Nanobody mutations against histidinol-phosphatase

The target is histidinol-phosphatase from Bacillota: MKTLSDYHVHTSFSGDSNTSPETMIQQAAARGIRHICLTDHMDYDYTEGDVCFEFDPKEYFHRILPLRERYRDQIDVAIGIELGLQPYLSKKHHNLAFSHSFDFIIGSIHLVHTQDPYFPSYFEGRSEEDAYREYFQCALQNLESYSNFDTFGHLDYVVRYGPAQNRNYSYEKYRDIIDEILRSLIRRDIGLEINTGGYRCGLGTTNPCREIVSRYRELGGKIITLGSDAHSPEYLASQMEQAVRMAKECGFQSHFIFHNRKPEELPL

The starting nanobody, numbered sequentially: EVQLVESGGGLVQPGRSLTLSCAASGFTLSDYLSGWYRQAPGKQRELVAAIYGDRIYYADSVKGRFTISRDNAKNSIYLQMNSLRPEDTALYYCAAHSRLYDARYWGQGTQVTVSS

The predicted pose of the binder on its target:
């Protein structure tokens, strides 16, 4: 990657991250990241566990805009958000996106019928295969309900937390539903996030896996972003070299950054 | 160096009990969602029990028979397995994961065989 970007990063505005926005920006610059997007969680109606995944967007911009200006000679800071999609939240997400000047919006599936796959209860009483298929069905349903976002986050996220993870998982096994998701993304001009969090979770690959990234390209997908999903500074841009190499092998020559919801192409 | 080490497996007759232990080193286990998974021959790995803070999870097949507990001073979790059945025969794995640290760790497993 000629210019290092990280387009999926959490700060203390996310309920599962403890690092201030300023510290994350400083550490990103120290690591040679030229383009960072802060994409803290906005997961409305999240009731799994003790964590609140809602923050005040006015406070978010108030805190980060001065930091973007202060560090502009060192690092390009985009102000983004990661939306936890649920089918009934489309109006609420629309109002949020319309009311604020986000540079970049990730749409992600974190809850399936109110259950977070992070917790073991999601897998209880059924096969891993059925649980994974339900996750993908939920993704397709959400795309039909709301599509005003820029990339689809970690498409096979559920595989991080399955009892066997990716040992019995393949694109081919779920091709019917995954291809529907990919065609929906392309039809709606939604990019695909390549997320390096899969390496840290022990999958040995990105989320989504290589075969899905390759299929997205094959079906005519053009827009990819690269994100670490870092919740602390030590994981900023982690395994990005591996992700870039995989993306090139899938036929991509560029990745994208965003300002004011507009994609800007950068060489890989 | 991060490590999870299971112990306490073995051969046992139906109806008897075993206690599995898992000791963690290189990280603080109480900061993680941790627990026990098992894999029987020819089957997929499945959840047995997990603990995170005050929350405890059990697979339906083991509820009332198995108890998970944690000892923070020893950086360990335990699985008390009572009223063992032949279908409990499996390789039992200790695992820990955290969204905050963006990590998931597995032990190497300990064999439990329930047979007359």
């Amino acid at each position: 990657m000629k210019t290092l970007s990280d387009y999926h990063v959490h700060t203390s505005f996310s309920g599962d991250s403890n690092t201030s926005p300023e510290t994350m920006i400083q550490q990103a610059a120290a690591r040679g990241i030229r383009h960072i997007c802060l994409t803290d969680h906005m997961d409305y109606d999240y009731t799994e566990g003790d964590v609140c995944f809602e923050f005040d967007p006015k406070e978010y911009f108030h805190r980060i805009l001065p930091l973007r200006e202060r560090y502009r000679d060192q690092i390009d800071v985009a102000i983004g958000i990661e939306l936890g999609l649920q089918p009934y939240l489309s109006k609420k997400h629309h109002n949020l996106a319309f009311s604020h000047s986000f540079d970049f919006i990730i749409g992600s599936i974190h809850l399936v019928h109110t259950q977070d796959p992070y917790f073991p209860s999601y897998f209880e009483g059924r096969s891993e295969e059925d649980a994974y298929r339900e996750y993908f069905q939920c993704a397709l349903q959400n795309l039909e309900s709301y599509s005003n976002f820029d990339t689809f986050g970690h498409l096979d996220y559920v595989v991080r937390y399955g009892p066997a993870q990716n040992r019995n998982y393949s694109y081919e096994k779920y091709r019917d539903i995954i291809d529907e998701i990919l065609r929906s993304l392309i039809r709606r001009d939604i990019g695909l996030e390549i997320n390096t969090g899969g390496y840290r979770c022990g999958l040995g690959t990105t989320n989504p896996c290589r075969e899905i990234v390759s299929r997205y390209r094959e079906l005519g997908g053009k827009i990819i972003t690269l994100g670490s999903d870092a919740h602390s500074p030590e994981y900023l841009a982690s395994q990005m070299e591996q992700a870039v190499r995989m993306a090139k092998e899938c036929g991509f020559q560029s990745h994208f950054i965003f300002h004011n919801r507009k994609p800007e192409e950068l060489p890989l | 160096e991060v490590q999870l080490v299971e112990s306490g497996g073995g051969l046992v007759q139906p109806g008897r009990s075993l206690t599995l232990s898992c000791a963690a080193s290189g990280f603080t286990l109480s900061d993680y969602l941790s627990g026990w998974y098992r894999q029987a021959p020819g089957k997929q790995r499945e959840l047995v029990a997990a603990i995170y803070g005050d929350r405890i999870y059990y697979a339906d097949s083991v509820k009332g028979r198995f108890t998970i507990s944690r000892d923070n001073a020893k950086n360990s979790i335990y699985l008390q397995m009572n009223s063992l059945r032949p279908e409990d025969t499996a390789l039992y794995y200790c695992a820990a994961h955290s969204r905050l640290y963006d990590a998931r760790y597995w032990g190497q497993g300990t064999q439990v065989t329930v047979s007359s």

All structures and mutation effects here are inferred from computer predictions rather than measured.

1. Problem: What do Y57H and Y58N in the nanobody's CDR2 do alongside R99L in CDR3? Solution: They bring a large predicted loss, so the start remains the current lead. R99 has a salt bridge to target D116 that leucine cannot make, but this candidate cannot be placed reliably, leaving the cause uncertain.

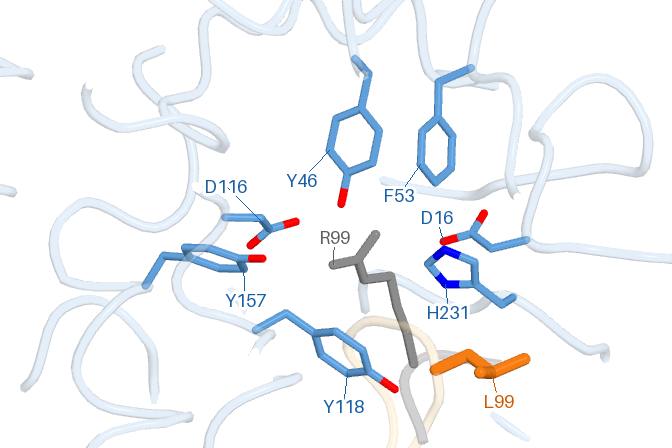
R99L near target D16, D116 and Y118, with the old side chain gray, the new orange and target residues blue. Only one of the repeated predictions is pictured each time, with dashes for its possible hydrogen bonds; a bond that most other predictions lack is treated as absent in the text.

2. Problem: How does Y57E fare alone? Solution: Predicted binding is stronger, and this becomes the current lead. Tyrosine rests against target P120 and S121, whereas glutamate hydrogen-bonds to the S121 backbone, which may account for the gain.

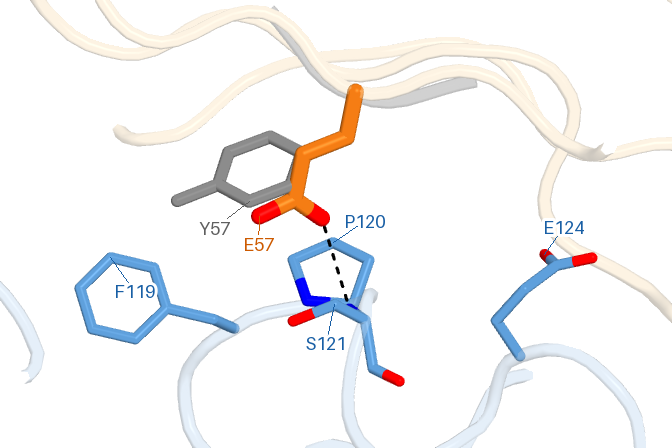
Y57E beside target P120 and S121.

3. Problem: What follows from D102V in CDR3? Solution: It is expected to enhance affinity and is kept. Aspartate forms salt bridges with target R160 and R200 but lies near the negative D229. Valine fits against target G197, D229 and H231, and its backbone bonds to R200. Binder R104 also gains a backbone bond to that arginine. Better packing and less repulsion probably outweigh the lost bridges.

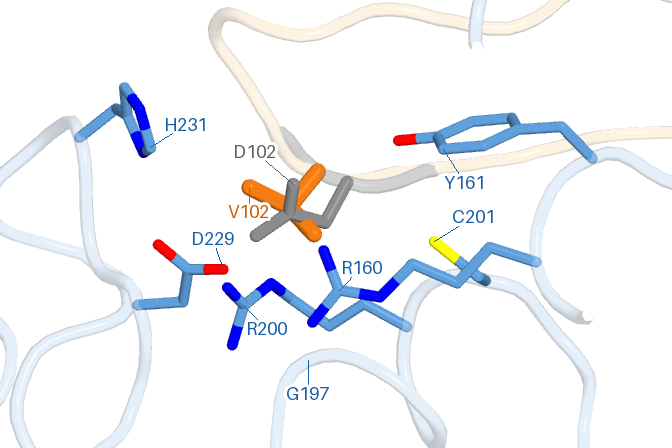
D102V among target R160, G197, R200 and D229.

4. Problem: What does E57W do in CDR2? Solution: Predicted binding is about the same, and E57 stays. Tryptophan gives up the hydrogen bond to target S121 and lies against F119, P120 and S121, apparently an even trade.

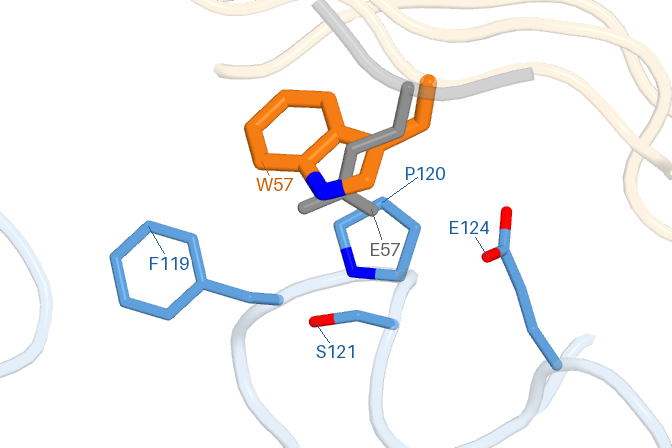
E57W beside target F119, P120 and S121.

5. Problem: And the shorter acid, E57D? Solution: Expected affinity hardly moves, so E57 is retained. Aspartate loses the hydrogen bond and only grazes target S121 and E124. That bond alone therefore seems insufficient to explain glutamate's advantage over tyrosine.

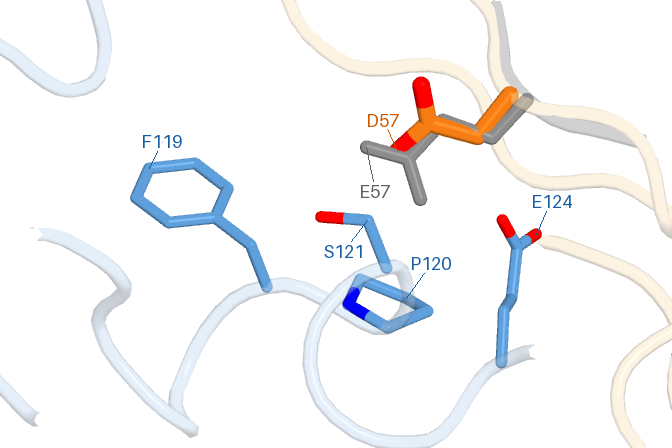
E57D near target S121 and E124.

6. Problem: What happens with V102E in CDR3? Solution: The result is a predicted loss, and valine stays. Glutamate makes a salt bridge to target R160, but gives up valine's contact with G197 and returns negative charge to the vicinity of D229. Both acids now trail valine, consistent with repulsion.

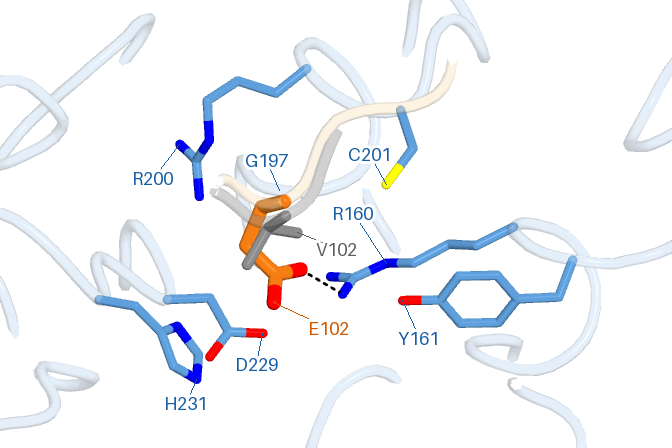
V102E among target R160, R200 and D229.

7. Problem: How does V102P compare? Solution: Predicted binding is weaker, leaving the current lead in place. Proline keeps the contacts with target G197, D229 and R200 and exchanges H231 for C201, while binder L100 settles against target D16. These contacts do not clearly explain the loss.

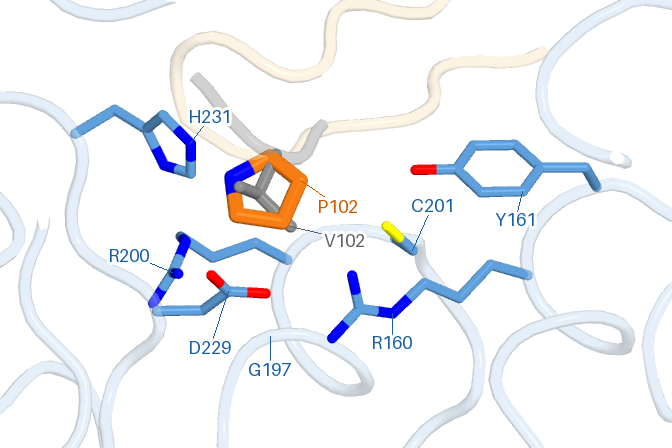
V102P near target G197, C201, D229 and H231.

8. Problem: What comes of combining R99L, Y101F and V102I in CDR3? Solution: They are expected to reduce affinity sharply, and none is kept. L99 still touches target Y118 but loses arginine's links to D16, Y46, F53 and D116. F101 preserves tyrosine's contacts with target R200 and Y235, while I102 and binder R104 lack the earlier backbone bonds to R200. Position 99 is the likeliest cause, though this candidate does not isolate it.

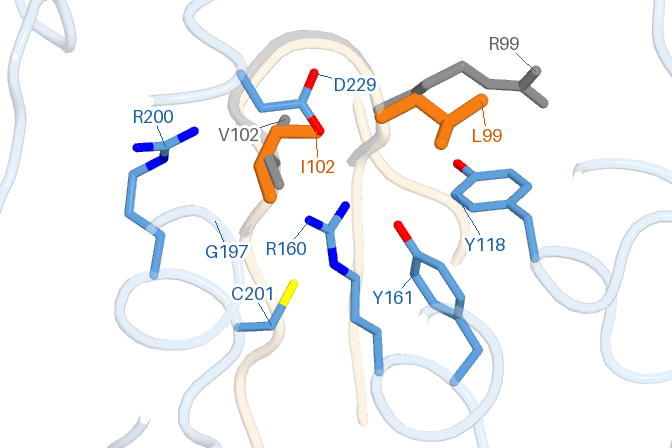
R99L and V102I with target Y118, G197, R200 and D229.

9. Problem: What about S34A in CDR1, Y52E in CDR2 and L100I in CDR3? Solution: Together they give a predicted gain, and all three enter the current lead. Position 52 trades packing against target F119 for packing and a hydrogen bond with Y118. Position 34 has no consistent target contact either way, and position 100 still only brushes target D16 and H231. The new bond is a plausible contributor, but the credit belongs to the group.

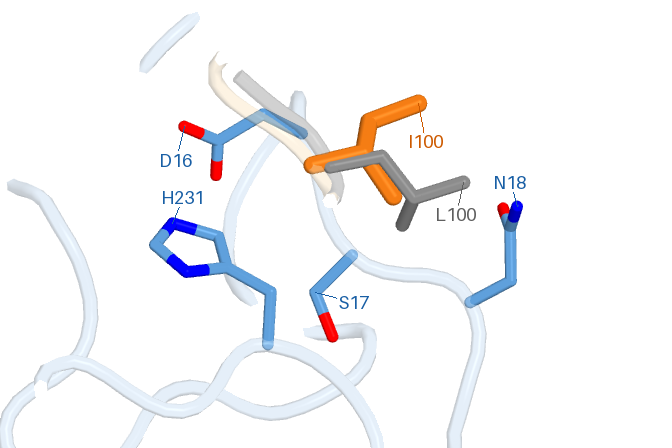
L100I near target D16, S17, N18 and H231.

10. Problem: How does R55K in CDR2 fare with V102I and R104F in CDR3? Solution: Predicted affinity is essentially level, and the current lead stands. K55 loses arginine's salt bridge to target E48 and its contact with F119. F104 still lies against target Y161, Q165 and C201, without the hydrogen bonds of R104. I102 adds packing against target R160 and R200 and shifts its backbone bond to C201, possibly offsetting those losses.

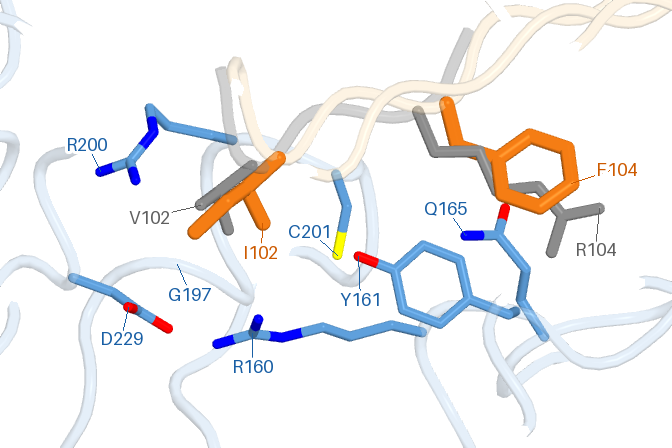
V102I and R104F among target R160, Y161, Q165 and C201.

11. Problem: What does R99L in CDR3 do by itself? Solution: Predicted binding is far weaker, so arginine stays. Leucine retains only the contact with target Y118, forfeiting the D116 salt bridge, the Y46 hydrogen bond and packing against D16 and F53. This acidic and aromatic patch appears to need arginine's reach and charged tip. The same mutation could explain much of candidates 1 and 8.

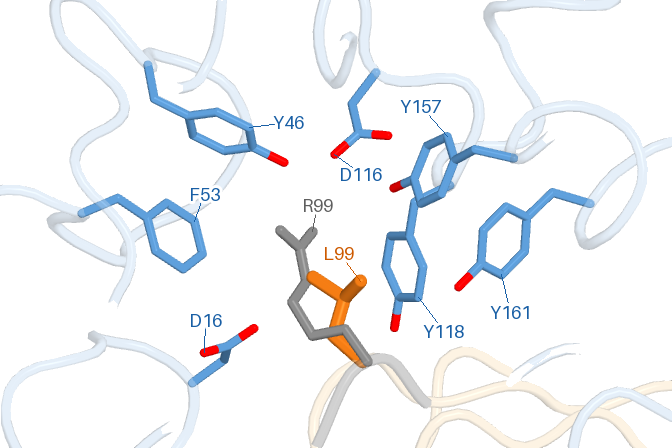
R99L among target D16, Y46, F53, D116 and Y118.

12. Problem: What if E52Y in CDR2 accompanies I100L and R104L in CDR3? Solution: A large predicted loss follows, and the candidate is set aside. Y52 returns to target F119, and both it and binder H97 now lack hydrogen bonds to target Y118. L100 remains peripheral. L104 loses the bonds to the target backbone at R160, Y161 and G162 and, unlike phenylalanine, also the packing against Y161. That packing may matter, though the two reversions cloud the comparison.

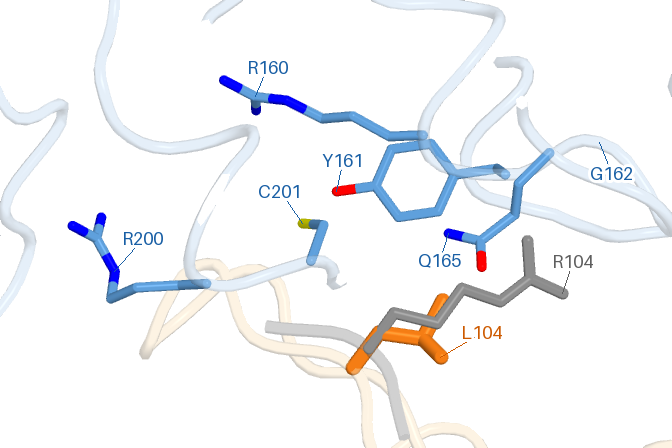
R104L near target R160, Y161, G162 and Q165.

13. Problem: What is the effect of R55L in CDR2 with R99Y and I100H in CDR3? Solution: Expected affinity falls steeply, and the current lead is unchanged. The mutations remove the arginines that pair with target E48 and D116, a plausible cause. With no dependable model of this complex, the new contacts are unknown.

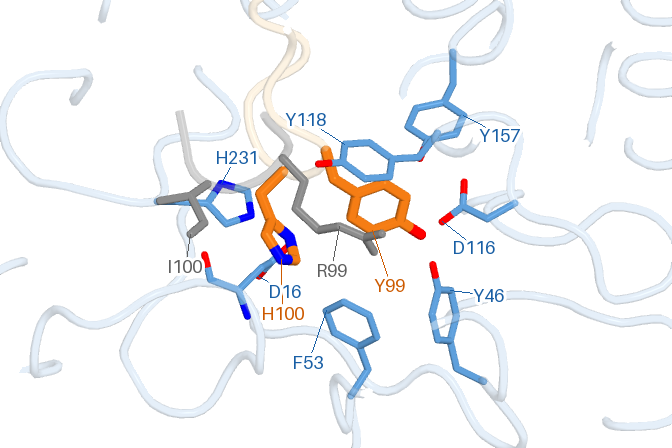
R99Y and I100H laid onto the current lead's pose, near target D16, D116 and H231.

14. Problem: How do E57D in CDR2 and S98R and V102M in CDR3 behave together? Solution: Predicted binding is much weaker, so none carries forward. D57 loses its bond to target S121, though binder R55 gains one there. Position 98 only skims target Y118, before and after. M102 leaves target G197 and bonds to the C201 backbone, while binder R99 loses target F53 and binder R104 loses its bond to target R200. Since E57D alone is neutral in an earlier lead, the bulkier CDR3 residues may be unsettling the loop.

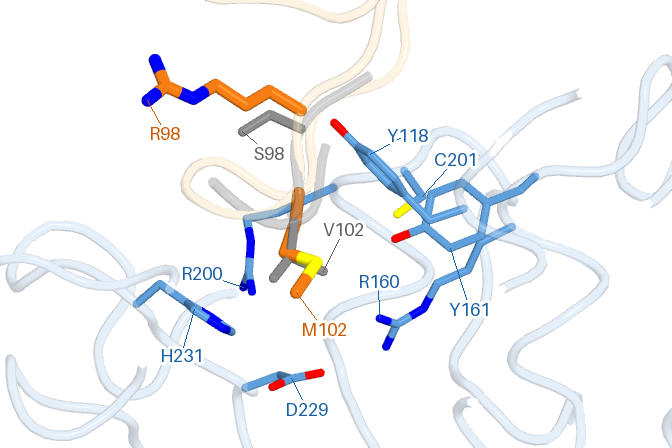
V102M and S98R with target Y118, R200, C201 and D229.

15. Problem: What results from G53D in CDR2 with I100E and Y101L in CDR3? Solution: The trio is expected to reduce affinity and is dropped. Position 53 makes no lasting target contact in either form, and E100 gains a hydrogen bond to target N18. L101 keeps its backbone bond to target R200 but loses the ring's packing against Y235. That loss or the added negative charges could be responsible.

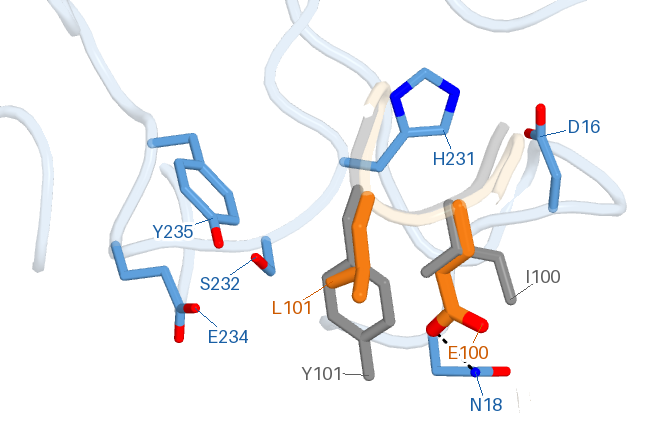
Y101L and I100E near target D16, N18 and Y235.

The best design overall is candidate 9, which carries S34A, Y52E, Y57E, L100I and D102V and has far stronger predicted binding than the start: EVQLVESGGGLVQPGRSLTLSCAASGFTLSDYLAGWYRQAPGKQRELVAAIEGDRIEYADSVKGRFTISRDNAKNSIYLQMNSLRPEDTALYYCAAHSRIYVARYWGQGTQVTVSS

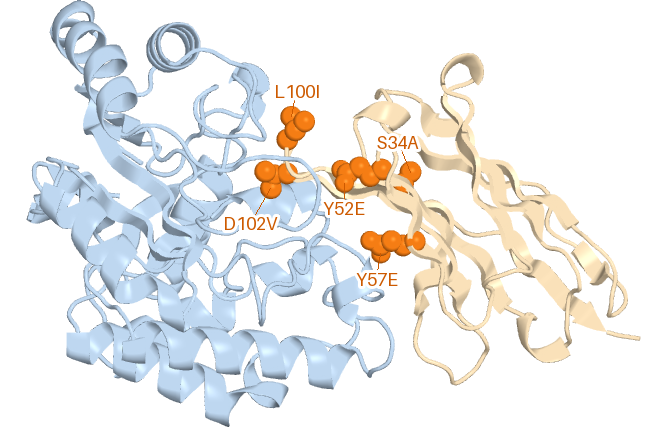
The final complex, with the target pale blue, the nanobody pale orange and side chains that differ from the start as orange spheres.

For this target, the predictions favor an interface carried largely by CDR3. The clearest preferences are arginine at binder position 99, reaching target D116 and Y46, and compact, uncharged valine at 102, beside target G197 and D229. Combined mutations more tentatively support an aromatic ring at 101 against target Y235, and arginine or phenylalanine at 104 against target Y161. In CDR2, they suggest glutamate at 52, bonded to target Y118. Position 57 is tolerant, with glutamate ahead of tyrosine and about level with aspartate and tryptophan. The predictions argue against replacing R99, putting an acid or proline at 102 and, less certainly, using leucine at 101 or 104.